# Mutations in an antibody Fv directed at DNA-binding protein HU

The binder, an antibody Fv, covered a patch of DNA-binding protein HU from Sphingomonadales where a largely hydrophobic turn between strands lay beside a helix, with basic side chains at the margins. All structures and outcomes reported here were computed, and although plausible, they have not been verified by measurement.

Target sequence: MNKQELIATVADSSGLARGDAVKAVDAVFESITAALKKGDEVRLVGFGTFSVSKRKASTGRNPRTGEPMTIKASSQPKFKPGKLLKDSVN

Starting Fv: VH: EVQLVQSGAEVKKPGSSVKVSCKASGGSFRSYVISWVRQAPGQGLEWMGAIYAFFKGANYAQKFQGRVTITADESTSTAYMELSSLRSEDTAVYYCARNNLFSFNIDYWGQGTLVTVSS VL: NFMLTQPHSVSESPGKTVTISCTRSSGSIGSFGVQWYQQRPGSAPTTVIYENNKRSSGVPDRFSGSIDSSSNSASLTISGLKTEDEADYYCQSGEFTEEIFIFGGGTKLTVL

Structure prediction before any mutation:
């Protein structure tokens, strides 16, 4: 399912005009992105949690040479599914 | 206007089952969760479980796991709670309660259904 | 899972202020919202506070909710106490991972 198919599904199931469905779908993703950029989580009971996982800078080894190297600090967005969502696909 | 209207009072014998209905009006049934909460005479509120029309699934308090079944009929916007193997300590008022999907916020309560279990 | 502990009863005179506490045994209070319900004798509960501190429609602003992270507790505060406020009050929250609802034991408020 791509974005256009998602918007069509939302419009059909909600009764919204397609233009309004586009705005609603875009606003959902924009809101989640904005929350994550602030370091906030989006917690949806039963569905799951959107969050940011932070990896601190550390020292590892170059797998090609075996020499010590720096692993850069990074922030990674993630989604942890809720119990009800996991159950619904089984 | 949101309303939760429950079925009438019932008198049951030990070992039997009871099924209470809760008809929701107002809003989209799939957008809400219907919880069942009971209150024994002189006691506090006790959550039994909830039905999620959105997921077509139910979640239960551990105490009631195996004795309670919570279902919904989306076409009639009605939730049901069935409690089996009734005992005298199951005598209580049974409430349905509605909360918004993806939260724990109960916003509306049914009027309650008295279930009396006596020999 | 966690417990929510409330005092069994509180009492205060009309016109005064009363505070009802709700202490969470494990995990942070308020992270997933604390609700407060009022139940008058013989009646169904009604929601007065949701999401820690928001009043339900029609609830007077003399009702307020708050969170104290240091004691891991929530509070319902009723100022300008009226005889009609005499009721049982329940706090409620949820356990996010198990997706279950947990109620406090309830507090009987007497207005003397």
């Amino acid at each position: 399912m791509n974005k256009q198919e998602l918007i069509a599904t939302v419009a059909d199931s909600s009764g919204l005009a397609r233009g309004d469905a586009v705005k609603a779908v875009d606003a959902v993703f924009e809101s989640i992105t904005a929350a994550l950029k602030k370091g906030d989580e989006v917690r949806l009971v039963g569905f799951g949690t959107f969050s940011v996982s932070k990896r601190k800078a550390s020292t590892g080894r170059n797998p090609r040479t075996g020499e010590p190297m720096t692993i850069k600090a990074s922030s990674q967005p993630k989604f942890k599914p809720g119990k009800l969502l996991k159950d619904s696909v089984n | 206007e949101v309303q939760l209207v429950q079925s009438g009072a019932e008198v049951k014998k030990p070992g039997s089952s009871v099924k209470v209905s809760c008809k929701a009006s107002g809003g989209s049934f799939r957008s809400y969760v219907i919880s069942w909460v009971r209150q024994a005479p002189g006691q506090g509120l006790e959550w039994m479980g909830a039905i999620y029309a959105f997921f077509k699934g139910a979640n239960y308090a551990q105490k009631f796991q195996g004795r309670v079944t919570i279902t919904a009929d989306e076409s009639t916007s009605t939730a049901y709670m069935e409690l089996s193997s009734l005992r005298s300590e199951d005598t209580a008022v049974y409430y349905c309660a509605r909360n918004n999907l993806f939260s724990f916020n109960i916003d509306y309560w049914g009027q309650g259904t008295l279930v009396t279990v006596s020999s | 899972n966690f417990m929510l502990t409330q005092p069994h009863s509180v009492s205060e005179s009309p016109g005064k202020t009363v505070t009802i506490s709700c202490t969470r045994s494990s995990g942070s209070i308020g992270s997933f919202g604390v609700q407060w319900y009022q139940q008058r004798p013989g009646s169904a509960p009604t929601t007065v506070i949701y999401e820690n501190n928001k009043r339900s429609s029609g609830v007077p602003d003399r009702f307020s909710g708050s969170i104290d992270s240091s004691s891991n507790s929530a509070s319902l505060t009723i100022s300008g106490l009226k005889t009609e406020d005499e009721a049982d009050y329940y706090c409620q929250s949820g356990e996010f991972t198990e997706e279950i609802f947990i109620f406090g034991g309830g507090t009987k408020l007497t207005v003397l």

Residues were numbered sequentially along each chain, without an antibody numbering scheme. In the starting model, heavy Phe102 and Phe104 and light Phe32 and Phe96 lay along the target segment from Arg43 to Phe47. Heavy Tyr52 and Asn59 met the target helix at Leu84 and Lys83, respectively, while heavy Phe55 and light Glu99 spanned turn and helix. Each variant was compared with the parent sequence, meaning the best design at that point.

## Light S31G

With light S31G, the predicted hold on the target was essentially unchanged. Light Ser31, in CDR-L1, had only grazed target Arg43, and glycine made no lasting contact, suggesting that the hydroxyl contributed little. The mutation was not retained.

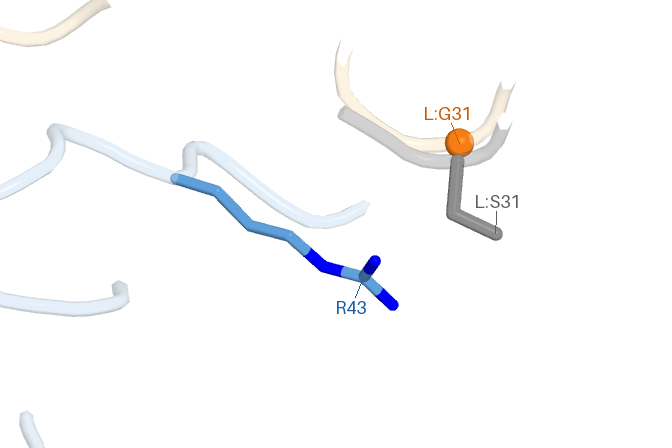
Light S31G, with the old side chain in gray, the new residue in orange and target Arg43 in blue. In every panel, a dashed line is a polar contact in that particular model; the discussion ignores those that don't recur across predictions.

## Light G30R

Light G30R was expected to leave binding about the same and was not kept. Neither residue at this CDR-L1 position engaged the target steadily. Elsewhere, light Glu99 exchanged packing against target Leu84 for Gly82, and light Phe96 lost target Leu44, with no evident net effect.

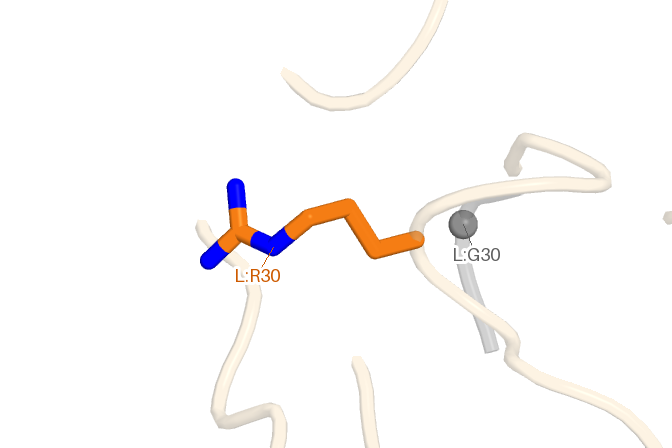
Light G30R, with the old binder superposed on the new pose and no target residue near enough to draw.

## Heavy F102E

The heavy F102E variant was predicted to bind far worse and was discarded. Heavy Phe102, in CDR-H3, had rested against target Leu44 and Phe47 while its backbone hydrogen-bonded to that of Val45. The variant could not be placed reliably, but a carboxylate would presumably be costly to bury among these nonpolar side chains.

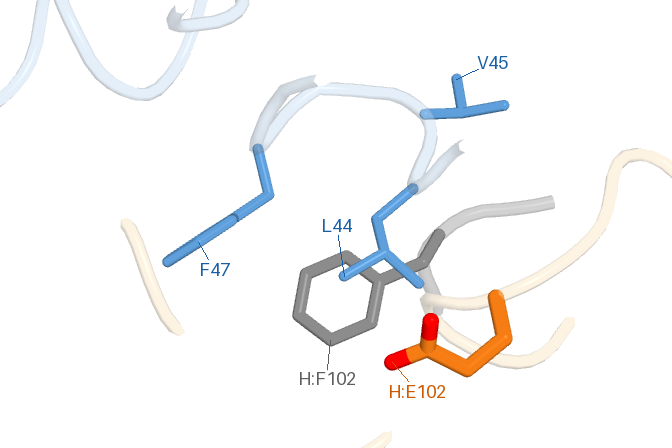
Heavy F102E superposed on the parent pose, with target Leu44, Val45 and Phe47.

## Light S31Q

With light S31Q, the modelled grip on the target stayed much the same. The longer glutamine lay against target Arg43, which serine had scarcely reached. Added contact from a neutral side chain apparently offered little here, and the parent sequence was kept.

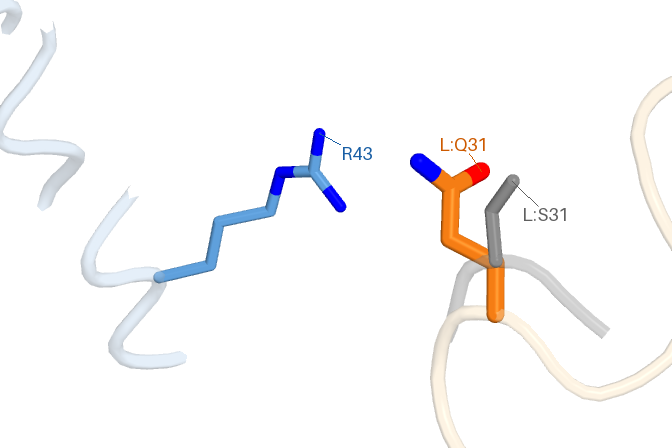
Light S31Q beside target Arg43.

## Heavy Y52R+F55M+F102R

The expectation for heavy Y52R+F55M+F102R was much weaker binding, and the set was dropped. In CDR-H2, Tyr52 had covered target Leu84, and Phe55 had spanned target Gly46, Phe47, Leu84 and Leu85. No dependable pose emerged once these rings and that of heavy Phe102 were replaced. Arginines probably suited the nonpolar surface poorly, although the individual effects were not separable.

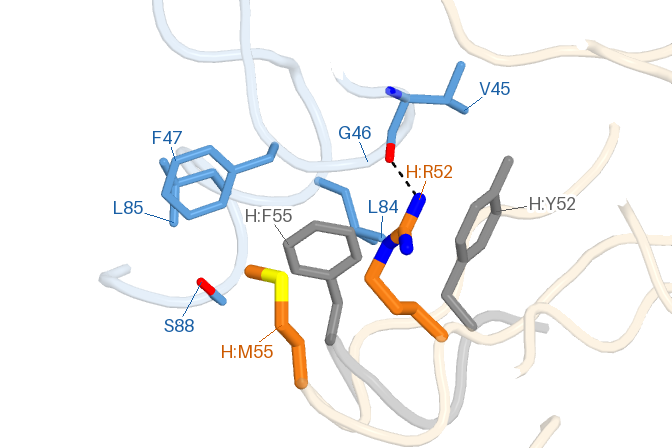
Heavy F55M and Y52R with target Val45, Gly46, Phe47, Leu84, Leu85 and Ser88.

## Light E99Y

The light E99Y variant was computed to bind worse and was not retained. Light Glu99, in CDR-L3, had lain against target Val45, Gly46, Lys83 and Leu84, hydrogen-bonding to the backbone of Lys83 and Leu84. A carboxylate suits the exposed amides at the start of a helix, a role that tyrosine probably could not fill. The variant's own contacts were uncertain.

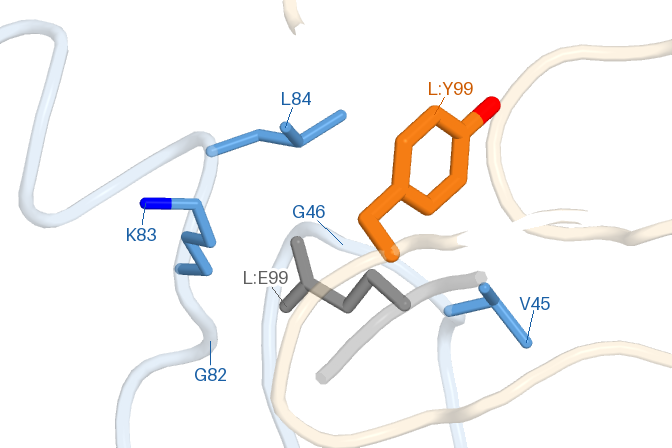
Light E99Y with target Val45, Gly46, Gly82, Lys83 and Leu84.

## Heavy F102N

With heavy F102N, the predicted hold loosened sharply, so phenylalanine stayed. The model gave no trustworthy arrangement for the complex. Because neutral asparagine fared as poorly as glutamate, loss of the ring against target Leu44 and Phe47 seemed a likelier cause than charge alone.

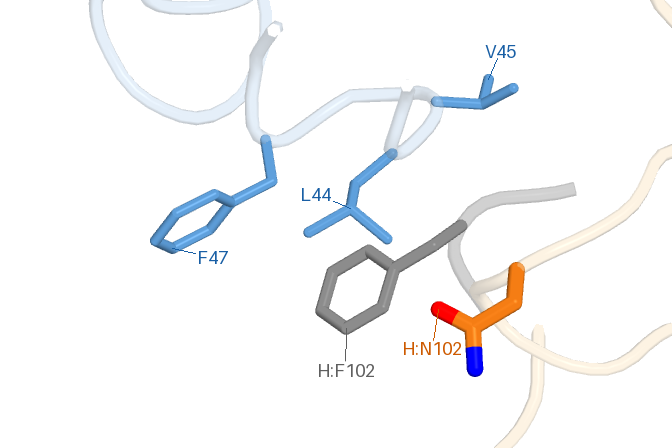
Heavy F102N superposed on the parent pose, with target Leu44, Val45 and Phe47.

## Heavy Y52H+S103N+F104H

Heavy Y52H+S103N+F104H was expected to weaken binding greatly and was set aside. Heavy Tyr52 had contacted target Leu84, while in CDR-H3 Phe104 had leaned on target Val45 and Ser103 had brushed it. The variant's position was unresolved. The more polar histidines may have covered these aliphatic side chains poorly, but no single mutation could be blamed.

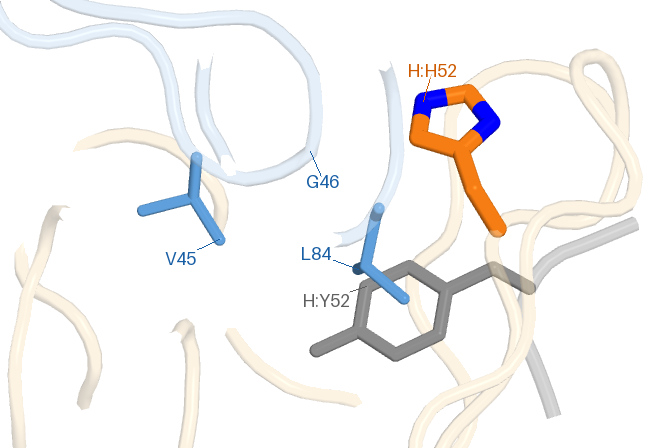
Heavy Y52H with target Val45, Gly46 and Leu84.

## Light F32D

The light F32D variant was predicted to bind better and became the parent sequence. In CDR-L1, Phe32 had lain against target Arg43, whereas aspartate formed a salt bridge with it. At this basic margin of the site, a complementary charge appeared to be worth more than an aromatic surface.

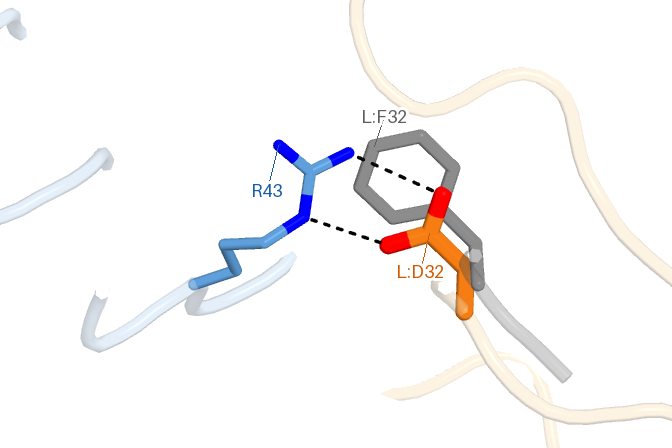
Light F32D beside target Arg43.

## Light T97D

With light T97D, the computed hold was about the same, and the mutation was not adopted. Thr97, in CDR-L3, had skimmed target Lys83, and aspartate made only marginal contact with target Lys80 and Lys83. Placing an acid near lysines without forming a salt bridge seemed insufficient.

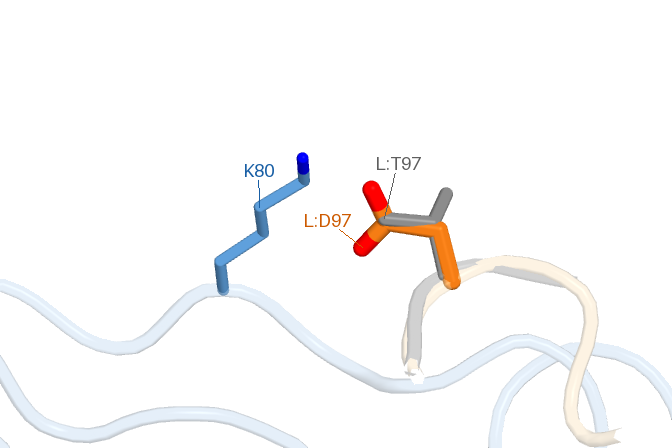
Light T97D beside target Lys80.

## Heavy Y52N+F102L + light E99V

The prediction for heavy Y52N+F102L + light E99V was far weaker binding, and none was kept. The original residues had engaged both turn and helix, and their replacements yielded no reliable pose. Valine could not reproduce the side-chain hydrogen bonds of light Glu99, and the smaller heavy-chain residues may have left target Leu44, Phe47 and Leu84 less covered. The effect of leucine alone remained unknown.

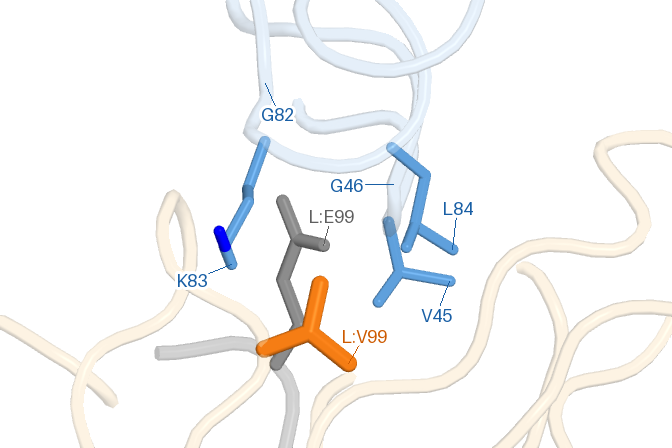
Light E99V with target Val45, Gly46, Gly82, Lys83 and Leu84.

## Heavy Y52F+S103D+F104L

The heavy Y52F+S103D+F104L variant was modelled as binding much worse and was discarded. It removed a hydroxyl from the ring on target Leu84, introduced an acid near target Val45 and shrank the hydrophobic group covering that valine. Without a credible pose, the contacts could not show which change mattered.

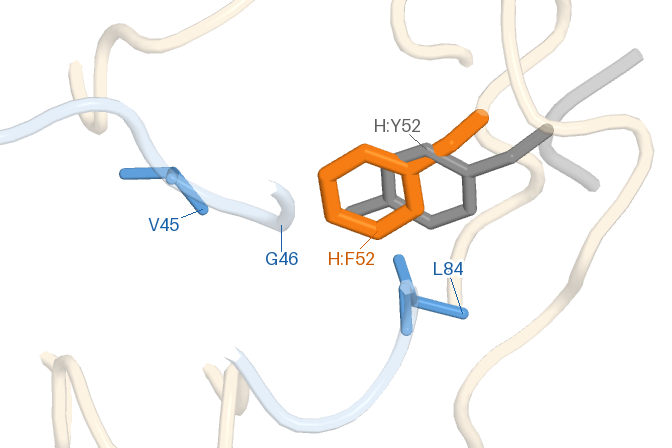
Heavy Y52F with target Val45, Gly46 and Leu84.

## Heavy F104R

With heavy F104R, the predicted hold slackened severely, and the parent sequence stood. This mutation isolated the ring that had rested on target Val45. Although the new contacts could not be assigned, a flexible, charged side chain was probably a poor partner for the valine's methyl groups.

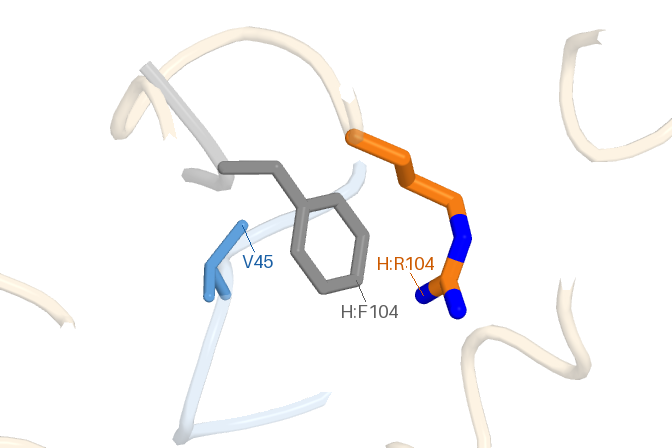
Heavy F104R beside target Val45.

## Heavy S103L+F104W + light E98R

Heavy S103L+F104W + light E98R was expected to impair binding greatly and was not carried forward. Both heavy positions had adjoined target Val45, and light Glu98, in CDR-L3, had grazed target Lys83. The model did not settle on a complex. Crowding at the valine and repulsion from the lysine were both possible, and keeping heavy position 104 aromatic did not suffice in this combination.

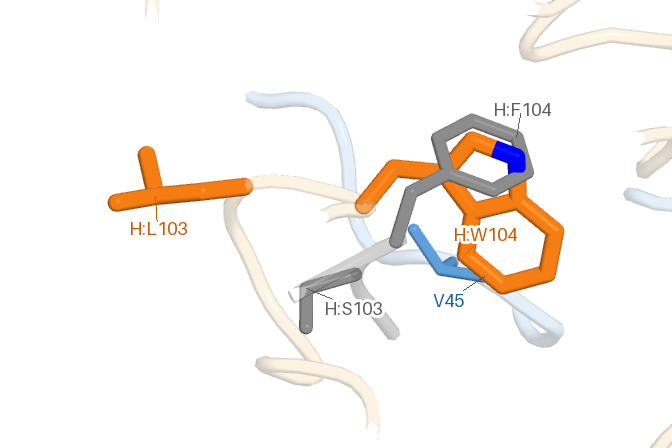
Heavy F104W and S103L beside target Val45.

## Heavy N100E

The heavy N100E variant was computed to bind better, and the mutation joined light F32D in the parent sequence. Neither asparagine nor glutamate at this CDR-H3 position touched the target consistently, so the contacts did not explain the gain. Longer-range attraction to the basic target or an effect on loop shape was conceivable.

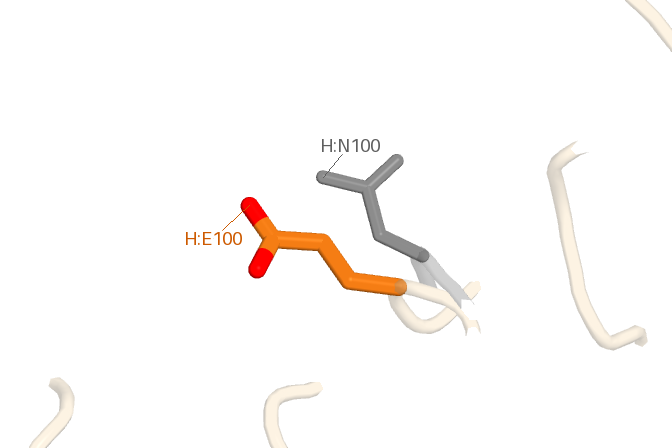
Heavy N100E, with no target residue near enough to draw.

## Heavy F55M+A58Y + light E99W

With heavy F55M+A58Y + light E99W, the modelled hold loosened, and the set was dropped. Heavy Met55 kept the phenylalanine's contacts with target Leu84, Leu85 and Ser88 but lost Gly46 and Phe47. Heavy Tyr58, in CDR-H2, only brushed target Leu84, as alanine had, along with Asp87. Light Trp99 still lay against target Val45, Gly46 and Leu84 but lacked the hydrogen bonds to the helix backbone, and the bond from heavy Asn59 to target Lys83 also disappeared. Lost packing and lost polar contacts may both have contributed.

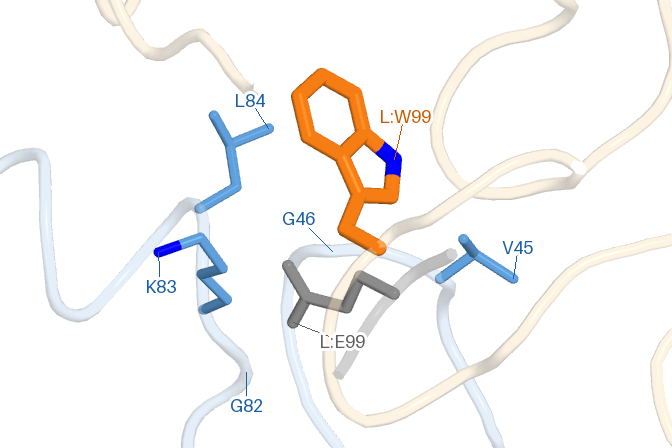
Light E99W with target Val45, Gly46, Gly82, Lys83 and Leu84.

## Light E99Y, revisited

In the updated parent sequence, light E99Y was expected to weaken binding greatly and was again rejected. Tyrosine retained contact with target Val45 and Leu84 but gave up Gly46, Lys83 and the backbone hydrogen bonds. Heavy Phe55 also lost target Gly46, and heavy Asn59 no longer bonded to target Lys83. The glutamate thus appeared to support neighboring contacts as well as its own.

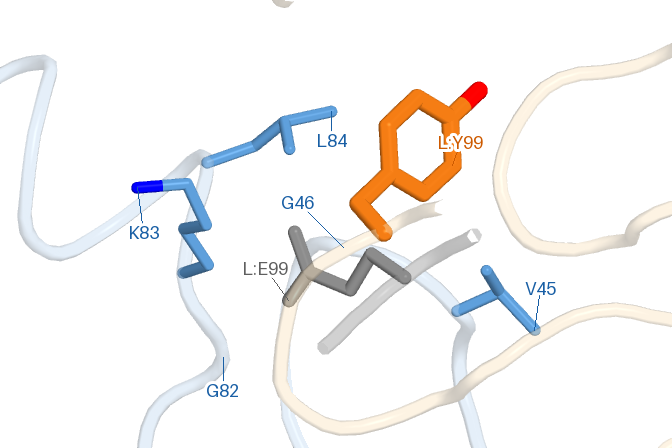
Light E99Y among target Val45, Gly46, Gly82, Lys83 and Leu84.

## Heavy V33S+S103T + light T97D

The heavy V33S+S103T + light T97D variant was predicted to bind better, and all three mutations were retained. Heavy position 33, in CDR-H1, had no stable target contact before or after, and heavy Thr103 grazed target Val45 as serine had. Light Asp97 added a glancing contact with target Lys80 to that with Lys83. These small differences did not account for the gain. Light T97D alone had been neutral in an earlier parent, and neither heavy mutation was examined separately.

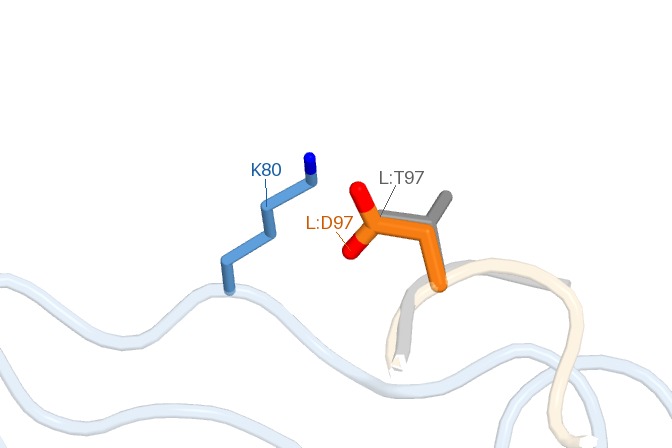
Light T97D near target Lys80.

## Heavy V33S+N100E+S103T + light F32D+T97D

The best design overall carried these five mutations. It was predicted to bind far better than the starting Fv, and its interface was modelled with confidence.

Final Fv: VH: EVQLVQSGAEVKKPGSSVKVSCKASGGSFRSYSISWVRQAPGQGLEWMGAIYAFFKGANYAQKFQGRVTITADESTSTAYMELSSLRSEDTAVYYCARNELFTFNIDYWGQGTLVTVSS VL: NFMLTQPHSVSESPGKTVTISCTRSSGSIGSDGVQWYQQRPGSAPTTVIYENNKRSSGVPDRFSGSIDSSSNSASLTISGLKTEDEADYYCQSGEFDEEIFIFGGGTKLTVL

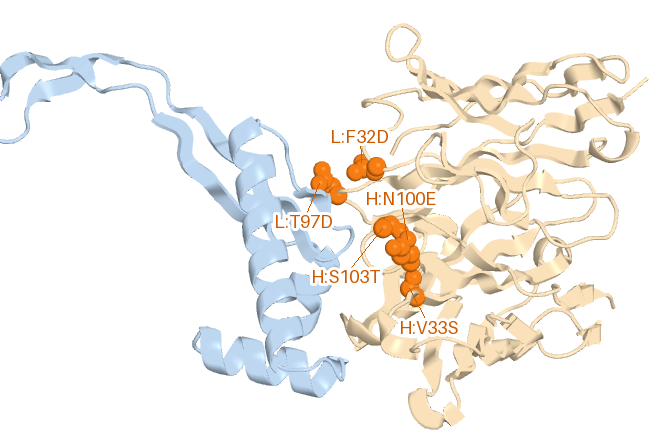
The final complex, with the target in pale blue, the binder in pale orange and side chains differing from the start as orange spheres.

At the hydrophobic center of the site, the predictions favored aromatic side chains: heavy Phe102 against target Leu44 and Phe47, with a backbone hydrogen bond to Val45, and heavy Phe104 against that valine. Heavy Tyr52 on target Leu84 and heavy Phe55 across turn and helix were also retained, although they were mutated only in combinations. Light Phe96, which lay along target Arg43 to Val45, was never varied.

Around this center, the predictions favored well-placed acids, namely light Glu99 at the backbone of target Lys83 and Leu84, and light Asp32 paired with target Arg43. They also favored heavy Glu100 and the combination of heavy Ser33, heavy Thr103 and light Asp97, for reasons the contacts left open. Light positions 30 and 31 were indifferent to the mutations tried. The changes to avoid, according to the model, were polar or charged replacements for the CDR-H3 phenylalanines and a bulky ring in place of the carboxylate at light position 99.